Designing a minibinder against a Flavihumibacter dehydratase

The target is 3-hydroxyacyl-ACP dehydratase from Flavihumibacter, an enzyme of bacterial fatty acid synthesis.

Target sequence: MILTGDFFTMQTLDKGDGMVKAGLLWNAEHPIFKGHFPGQPVVPGVCMIQLIQETLEQALDKPVQLISSSQIKFLHVIDPHQFPATDLLIQYSVNAMGTYQVSSTLQLGNTTFLKMNAVFSA

Starting minibinder, 69 residues: MKYLAEVEVKLDGKKYYLEFESEDGPPSIEEIMRKVQDTLEEKEGIPPPLLLINYPGMEINIKIRPIEQ

This is the structural model for those sequences.
Amino acid sequence: MILTGDFFTMQTLDKGDGMVKAGLLWNAEHPIFKGHFPGQPVVPGVCMIQLIQETLEQALDKPVQLISSSQIKFLHVIDPHQFPATDLLIQYSVNAMGTYQVSSTLQLGNTTFLKMNAVFSA
Amino acid sequence: MKYLAEVEVKLDGKKYYLEFESEDGPPSIEEIMRKVQDTLEEKEGIPPPLLLINYPGMEINIKIRPIEQ
């Protein structure tokens, strides 16, 4: 599943020192929202997780594979008309085996939509 | 190579455990989340696609490891 450039566009991407900051703009007219839900569009929770992986891959310029997650916490739904843009913060470290320990937050202002701690291999 | 995915879901003070095998590589995020949705529907009668609207406060833990073919 590839969401970047289709379901949302990455307006900004700043990276360095084990940190990735991305500004995301939702495509509120995307066909996914017709199925989720007529008259009340929301970003699917699976898409919130997938965009973290895709953003990390873009920042690292290589594919990654989820190995584990100690916590994925859903905190608030995203209506793309109420929240047309959101901010993703990814903090990561890499060990000698090329394994990435990742902490990420999807938010706008004082609203947090998702928090995720995960381990990816590259 | 086969992989085993072990998933714990917390929702409304309850915990749900599921596991499944993935043939030919580790499961995708989409595959994992579909299994979570199927489990919640089976055990609590929560119909799709309510997983995405009604679940603020849901927490998920995931472990994926290779297993013998």
């Amino acid at each position: 599943m590839i969401l970047t450039g289709d379901f949302f566009t990455m307006q900004t991407l700043d990276k360095g020192d084990g940190m990735v900051k991305a500004g995301l703009l939702w495509n509120a007219e995307h066909p996914i929202f017709k199925g989720h839900f007529p008259g009340q569009p929301v970003v699917p929770g699976v898409c919130m997780i997938q965009l973290i992986q895709e953003t990390l891959e873009q920042a690292l310029d290589k594919p990654v594979q989820l190995i584990s997650s100690s916590q994925i916490k859903f905190l608030h739904v995203i209506d793309p008309h109420q929240f047309p843009a959101t901010d993703l913060l990814i903090q990561y470290s890499v060990n000698a085996m090329g394994t990435y320990q990742v902490s990420s937050t999807l938010q706008l202002g004082n609203t947090t939509f998702l928090k995720m701690n995960a381990v990816f291999s590259a | 190579m086969k992989y085993l995915a072990e998933v714990e879901v917390k929702l409304d003070g309850k915990k749900y455990y599921l596991e499944f095998e993935s043939e030919d590589g580790p499961p995708s995020i989409e595959e994992i989340m579909r299994k979570v949705q199927d489990t919640l529907e089976e055990k609590e009668g929560i119909p799709p696609p309510l997983l995405l609207i009604n679940y603020p406060g849901m927490e998920i833990n995931i472990k994926i490891r290779p297993i013998e073919q």

The target's site comprises a strand edge from Q65 to F74, a helix bearing V46, I49 and Q53, and loops around F37 and V77. The binder meets it with its first helix, third strand and nearby loops. All structures and outcomes here are computed predictions, not measurements.

Each mutant is made from the working design, the best so far, and replaces it only by ranking higher. Residues below are the binder's unless introduced as the target's.

Problem: Would I29P/M33L/P49Y/I62L make the binder better?

Solution: Probably not; it looks worse. L62 adds packing on target L66, and L33 and Y49 keep their predecessors' partners, but P29 loses target Q53. Proline, which lacks a backbone amide hydrogen, may also unsettle the helix.

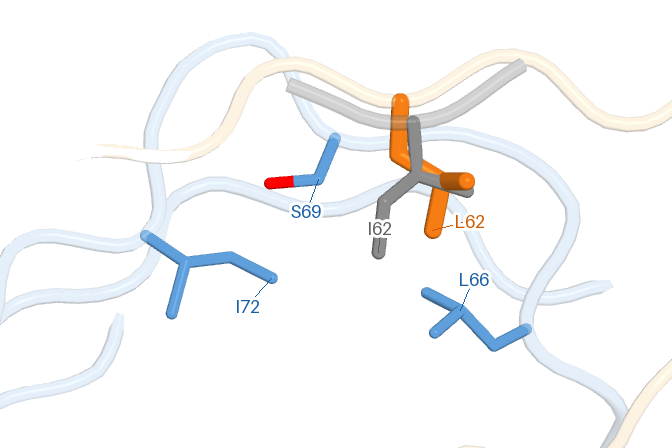
I62L near target L66, S69 and I72, with the old side chain gray, the new one orange and target residues blue. Dashes in these pictures mark polar contacts in a single prediction; the discussion ignores those that don't recur across predictions.

Problem: Rank I29P/P49E against the working design: which binds more strongly?

Solution: The working design is predicted to. P29 again gives up target Q53, and charged E49 only grazes target F37, where proline lay against the ring. Either loss could matter.

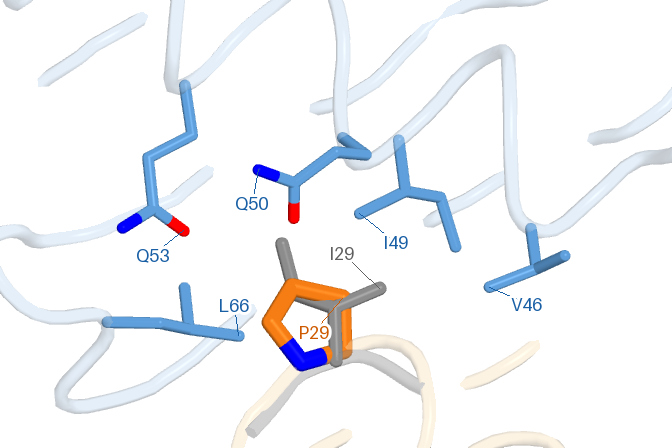
I29P near target I49, Q53 and L66.

Problem: How would you characterise the impact of M33Y/L52M/I53M/M58D on the bound state?

Solution: The modelled bound state is about as stable. Y33 adds target G45, and M52 hydrogen-bonds through its backbone to target H36. These gains may be offset as M53 loses target V42 and E59 its bond to target Q71. D58 keeps the backbone bond to target F74.

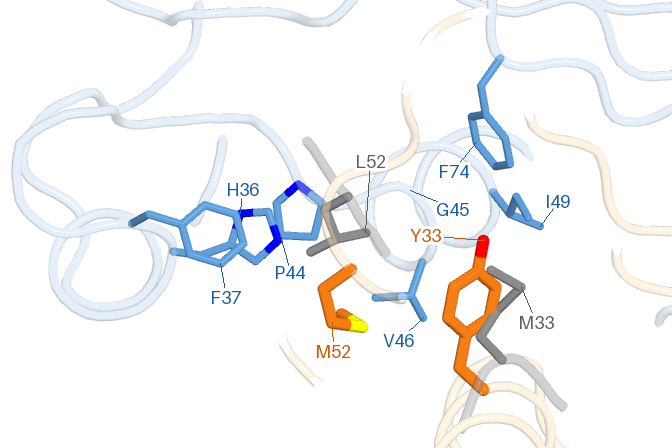
M33Y/L52M near target H36, G45, V46 and I49.

Problem: Is P26L/I60L worth pursuing for binding?

Solution: Yes, it is predicted to bind better and becomes the working design. L26 keeps target Q65 and reaches target I67, a natural partner for a longer hydrophobic side chain. L60 still meets target I72 and F74, perhaps fitting differently. Neither substitution can be credited alone.

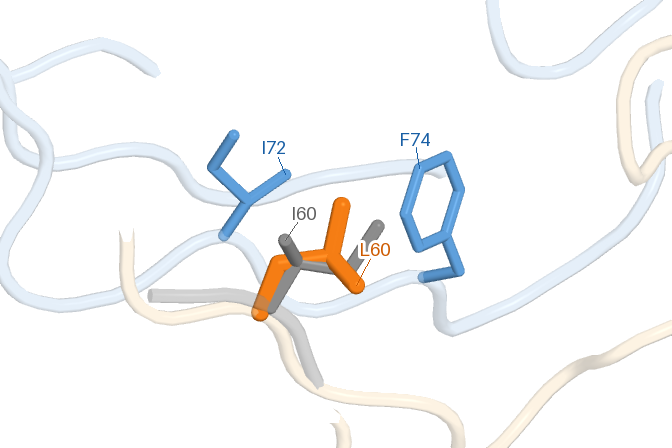
I60L beside target I72 and F74.

Problem: Does I29M/M33V/L51Q/E59K weaken or strengthen binding?

Solution: It greatly weakens predicted binding. M29 trades target Q53 for target L66, shorter V33 loses target I49, and K59 drops the hydrogen bond to target Q71. Q51's new contact with target F37 apparently cannot compensate.

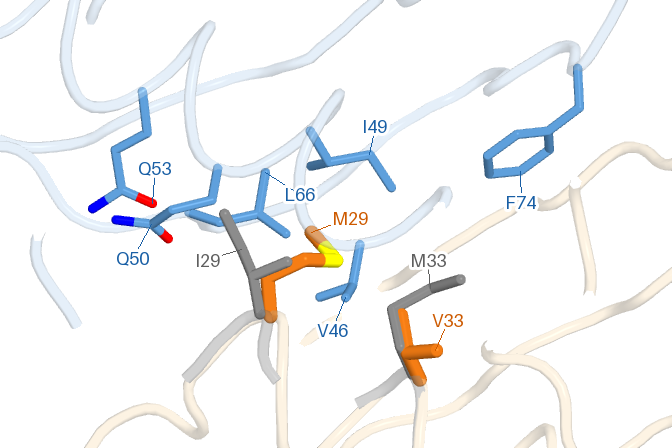
I29M/M33V near target V46, I49, Q53 and L66.

Problem: Is L26V/I29L/L52E/I64L enhancing, neutral or detrimental for affinity?

Solution: Detrimental, by prediction. L64 gains target L66, but V26 falls short of target I67, and L29 swaps target Q53 for target Q50. Even among similar hydrophobic residues, length and branching seem to matter.

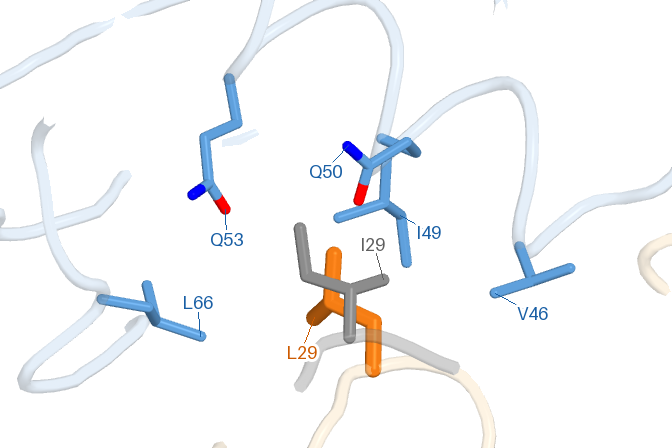
I29L near target I49, Q50 and Q53.

Problem: Would E30Q/L50F/P56N/I62D make the binder better?

Solution: Probably not; it looks far worse. Previously E30 rested on target M1, P56 on target V77 and I62 on target S69. The mutant cannot be placed reliably, so contacts offer no explanation. Aspartate, charged and a poor strand former, is one suspect.

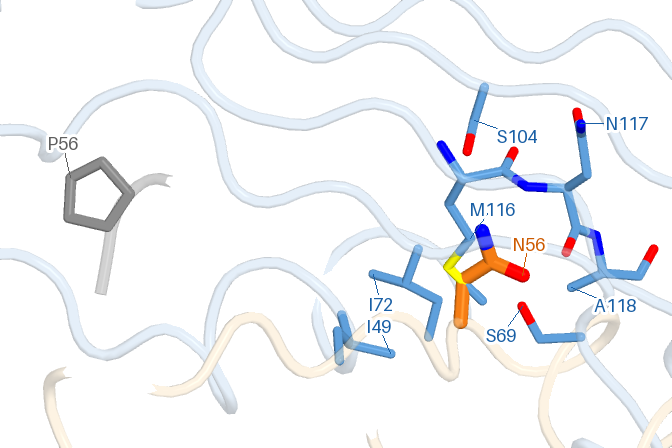
P56N, with the mutant laid onto the earlier design's pose, near target I49, S69 and I72.

Problem: Which binds more strongly, I29P/L50P or the working design?

Solution: The working design is expected to. P50 settles against target G35 and F37, where leucine had only brushed target H36, but P29 again loses target Q53. The helix change probably outweighs the loop's gain.

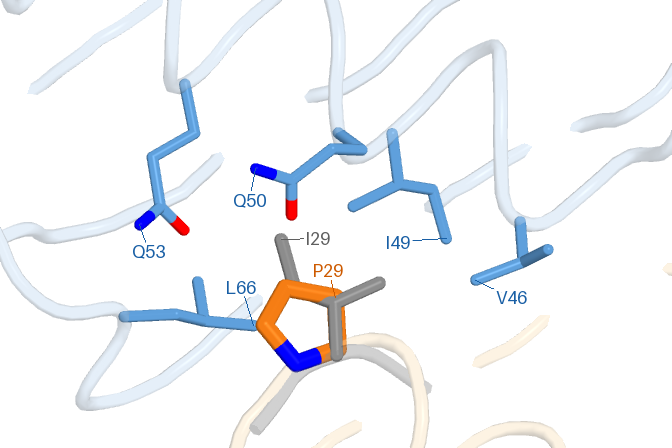
I29P near target V46, I49 and Q53.

Problem: How does L26G/M33F/L51Q/N54R affect the bound state?

Solution: The modelled bound state is destabilised. F33 spreads onto target G45 and F74, but G26, with no side chain, loses target I67 and nearly leaves target Q65. E59's bond to target Q71 also goes. Extra aromatic packing seems insufficient to cover these losses.

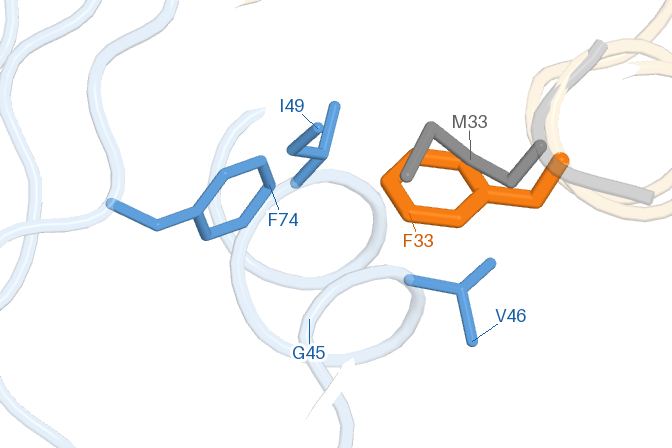
M33F near target G45, V46, I49 and F74.

Problem: Is Q37H/L51F worth pursuing for binding?

Solution: Not for binding, which is predicted to be about unchanged. Position 37 has no lasting target contact either way, and F51 gives up only faint ones, so there was probably little to lose.

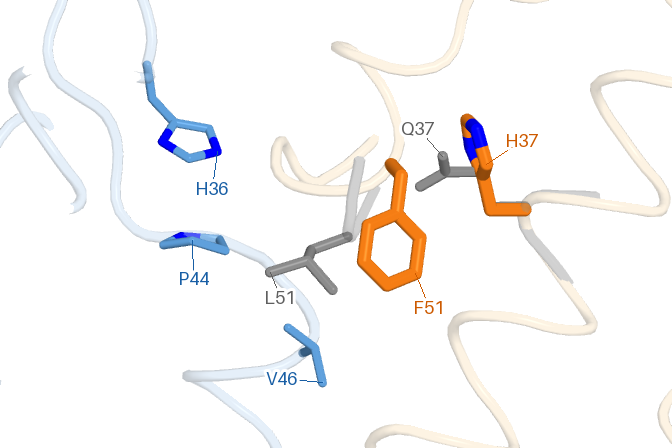
Q37H/L51F with target H36, P44 and V46.

Problem: Does I29P/I53P weaken or strengthen binding?

Solution: It weakens predicted binding. P29 loses target Q53, while the binder's P53 keeps target F37 and V42 but loses target H36. Proline's compact ring appears to lack isoleucine's reach in both places.

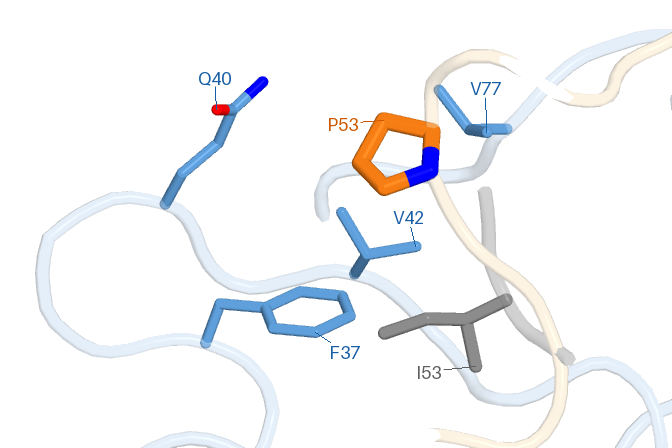
I53P, with the old binder laid onto the new pose, near target F37 and V42.

Problem: Is I32L/P49R/L50P/N61K enhancing, neutral or detrimental for affinity?

Solution: Enhancing, by prediction, so all four substitutions join the working design. P50 now rests on target H36, R49 keeps target F37, L32 still only skims target L66, and K61 loses a hydrogen bond to target S70.

Much of the change lies in unaltered residues. I29 adds target Q50 and L66, L51 nestles against target P44 and V46, L52 forms backbone bonds with target G45 and V46, and N54 bonds to the backbone of target H76. The substitutions may together seat the loop better.

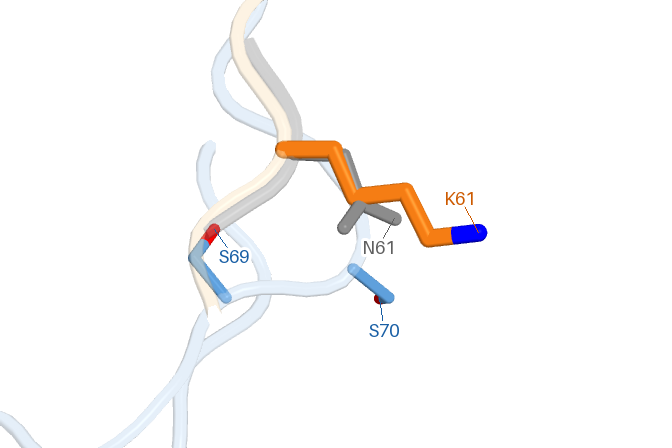
N61K beside target S69 and S70.

Problem: Would L26T/N54Q/P56M/M58L make the binder better?

Solution: Probably not; it looks worse. N54 lay against target M48, F74 and V77 and bonded to target H76. Glutamine, one carbon longer, loses all of this, suggesting a spot sized for asparagine. T26 also loses target I67, though M56 adds target H76.

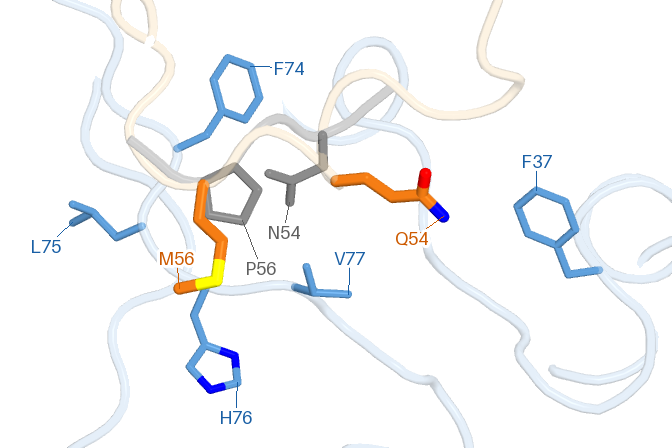
N54Q/P56M, with the old binder laid onto the new pose, near target F74, H76 and V77.

Problem: Rank L26F/N54T/P56E/K63N against the working design: which binds more strongly?

Solution: The working design, according to the prediction. F26 adds target L66, but T54 loses target F74 and the bond to target H76, and E56 shifts from target V77 to target H76. Threonine's hydroxyl may not reach where asparagine's amide does.

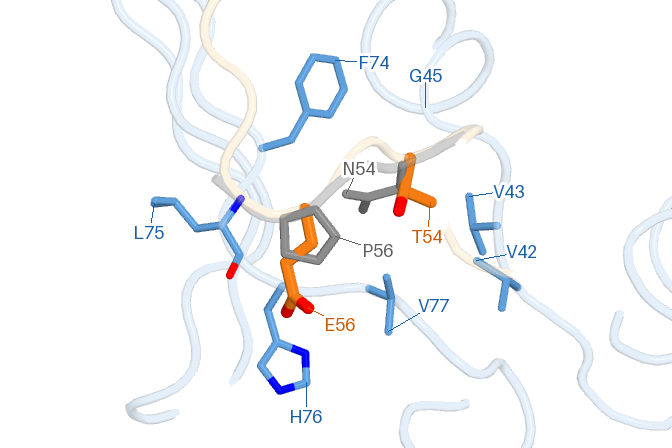
N54T/P56E near target F74, H76 and V77.

Problem: How does I29P/I53P affect the bound state of the current working design?

Solution: The modelled bound state is greatly destabilised. P29 retains only target I49, the binder's P53 leaves target F37, and L52 loses its backbone bond to target G45. The same pair costs more than before, perhaps because there is now more interface to disrupt.

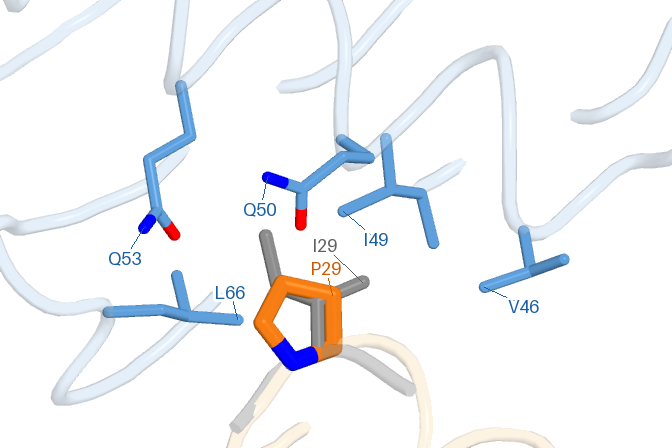
I29P near target I49, Q50, Q53 and L66.

Problem: Is L52A/K61R/K63L/I64V worth pursuing for binding?

Solution: No, it is predicted to bind worse. R61 leans on target S70 and V64 keeps target I67, but A52 loses the backbone bonds to target G45 and V46. Alanine has the same backbone groups, so leucine's bulk may help hold them in place.

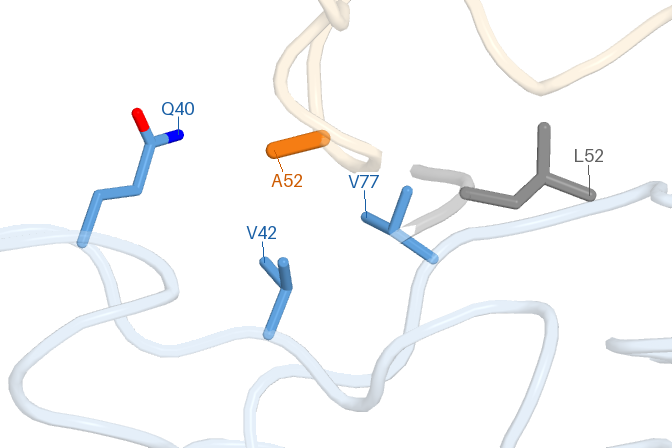
L52A, with the old binder laid onto the new pose, near target Q40, V42 and V77.

Problem: Does D24N/L51P/I53V/K61A weaken or strengthen binding?

Solution: It weakens predicted binding. L51 filled a patch formed by target I32, H36, P44 and V46, which proline scarcely reaches. V53 leaves target F37, and N54 loses its bond to target H76. Positions 24 and 61 make little or no contact either way, so the loop is the likelier cause.

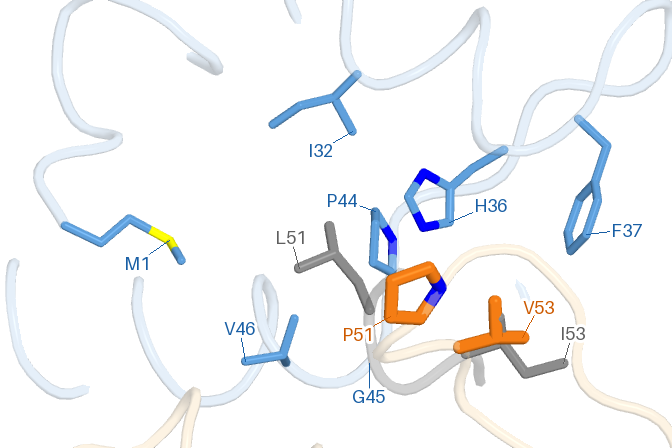
L51P/I53V near target I32, H36, F37, P44 and V46.

The best design overall carries P26L/I32L/P49R/L50P/I60L/N61K. It has a confidently modelled interface and is predicted to bind far better than the start.

Final sequence: MKYLAEVEVKLDGKKYYLEFESEDGLPSIEELMRKVQDTLEEKEGIPPRPLLINYPGMELKIKIRPIEQ

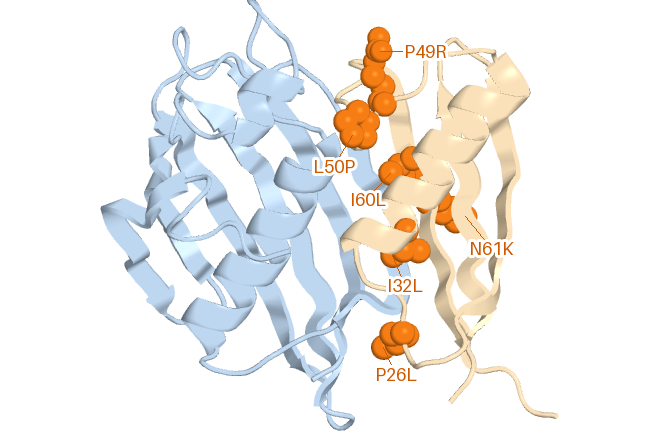
The final complex, with the target pale blue, the binder pale orange and side chains that differ from the start as orange spheres.

The predictions favor a binder strand whose backbone, from G57 to I64, pairs with target F74, I72, S69 and I67, with hydrophobic side chains at 60, 62 and 64 and E59 bonding to target Q71. They favor leucine at 26 to reach target I67, isoleucine at 29 against the target helix, and a side chain at 33 long enough to span target V46 and I49.

In the loop, they favor P50 on target H36, bulky aliphatic residues at 51 to 53, asparagine at 54 for the backbone of target H76, and P56 on target V77. They disfavor proline at 29, small residues at 26, shortened side chains at 51 to 53, and possibly aspartate at 62. Because the substitutions always come in groups, each of these preferences remains an inference.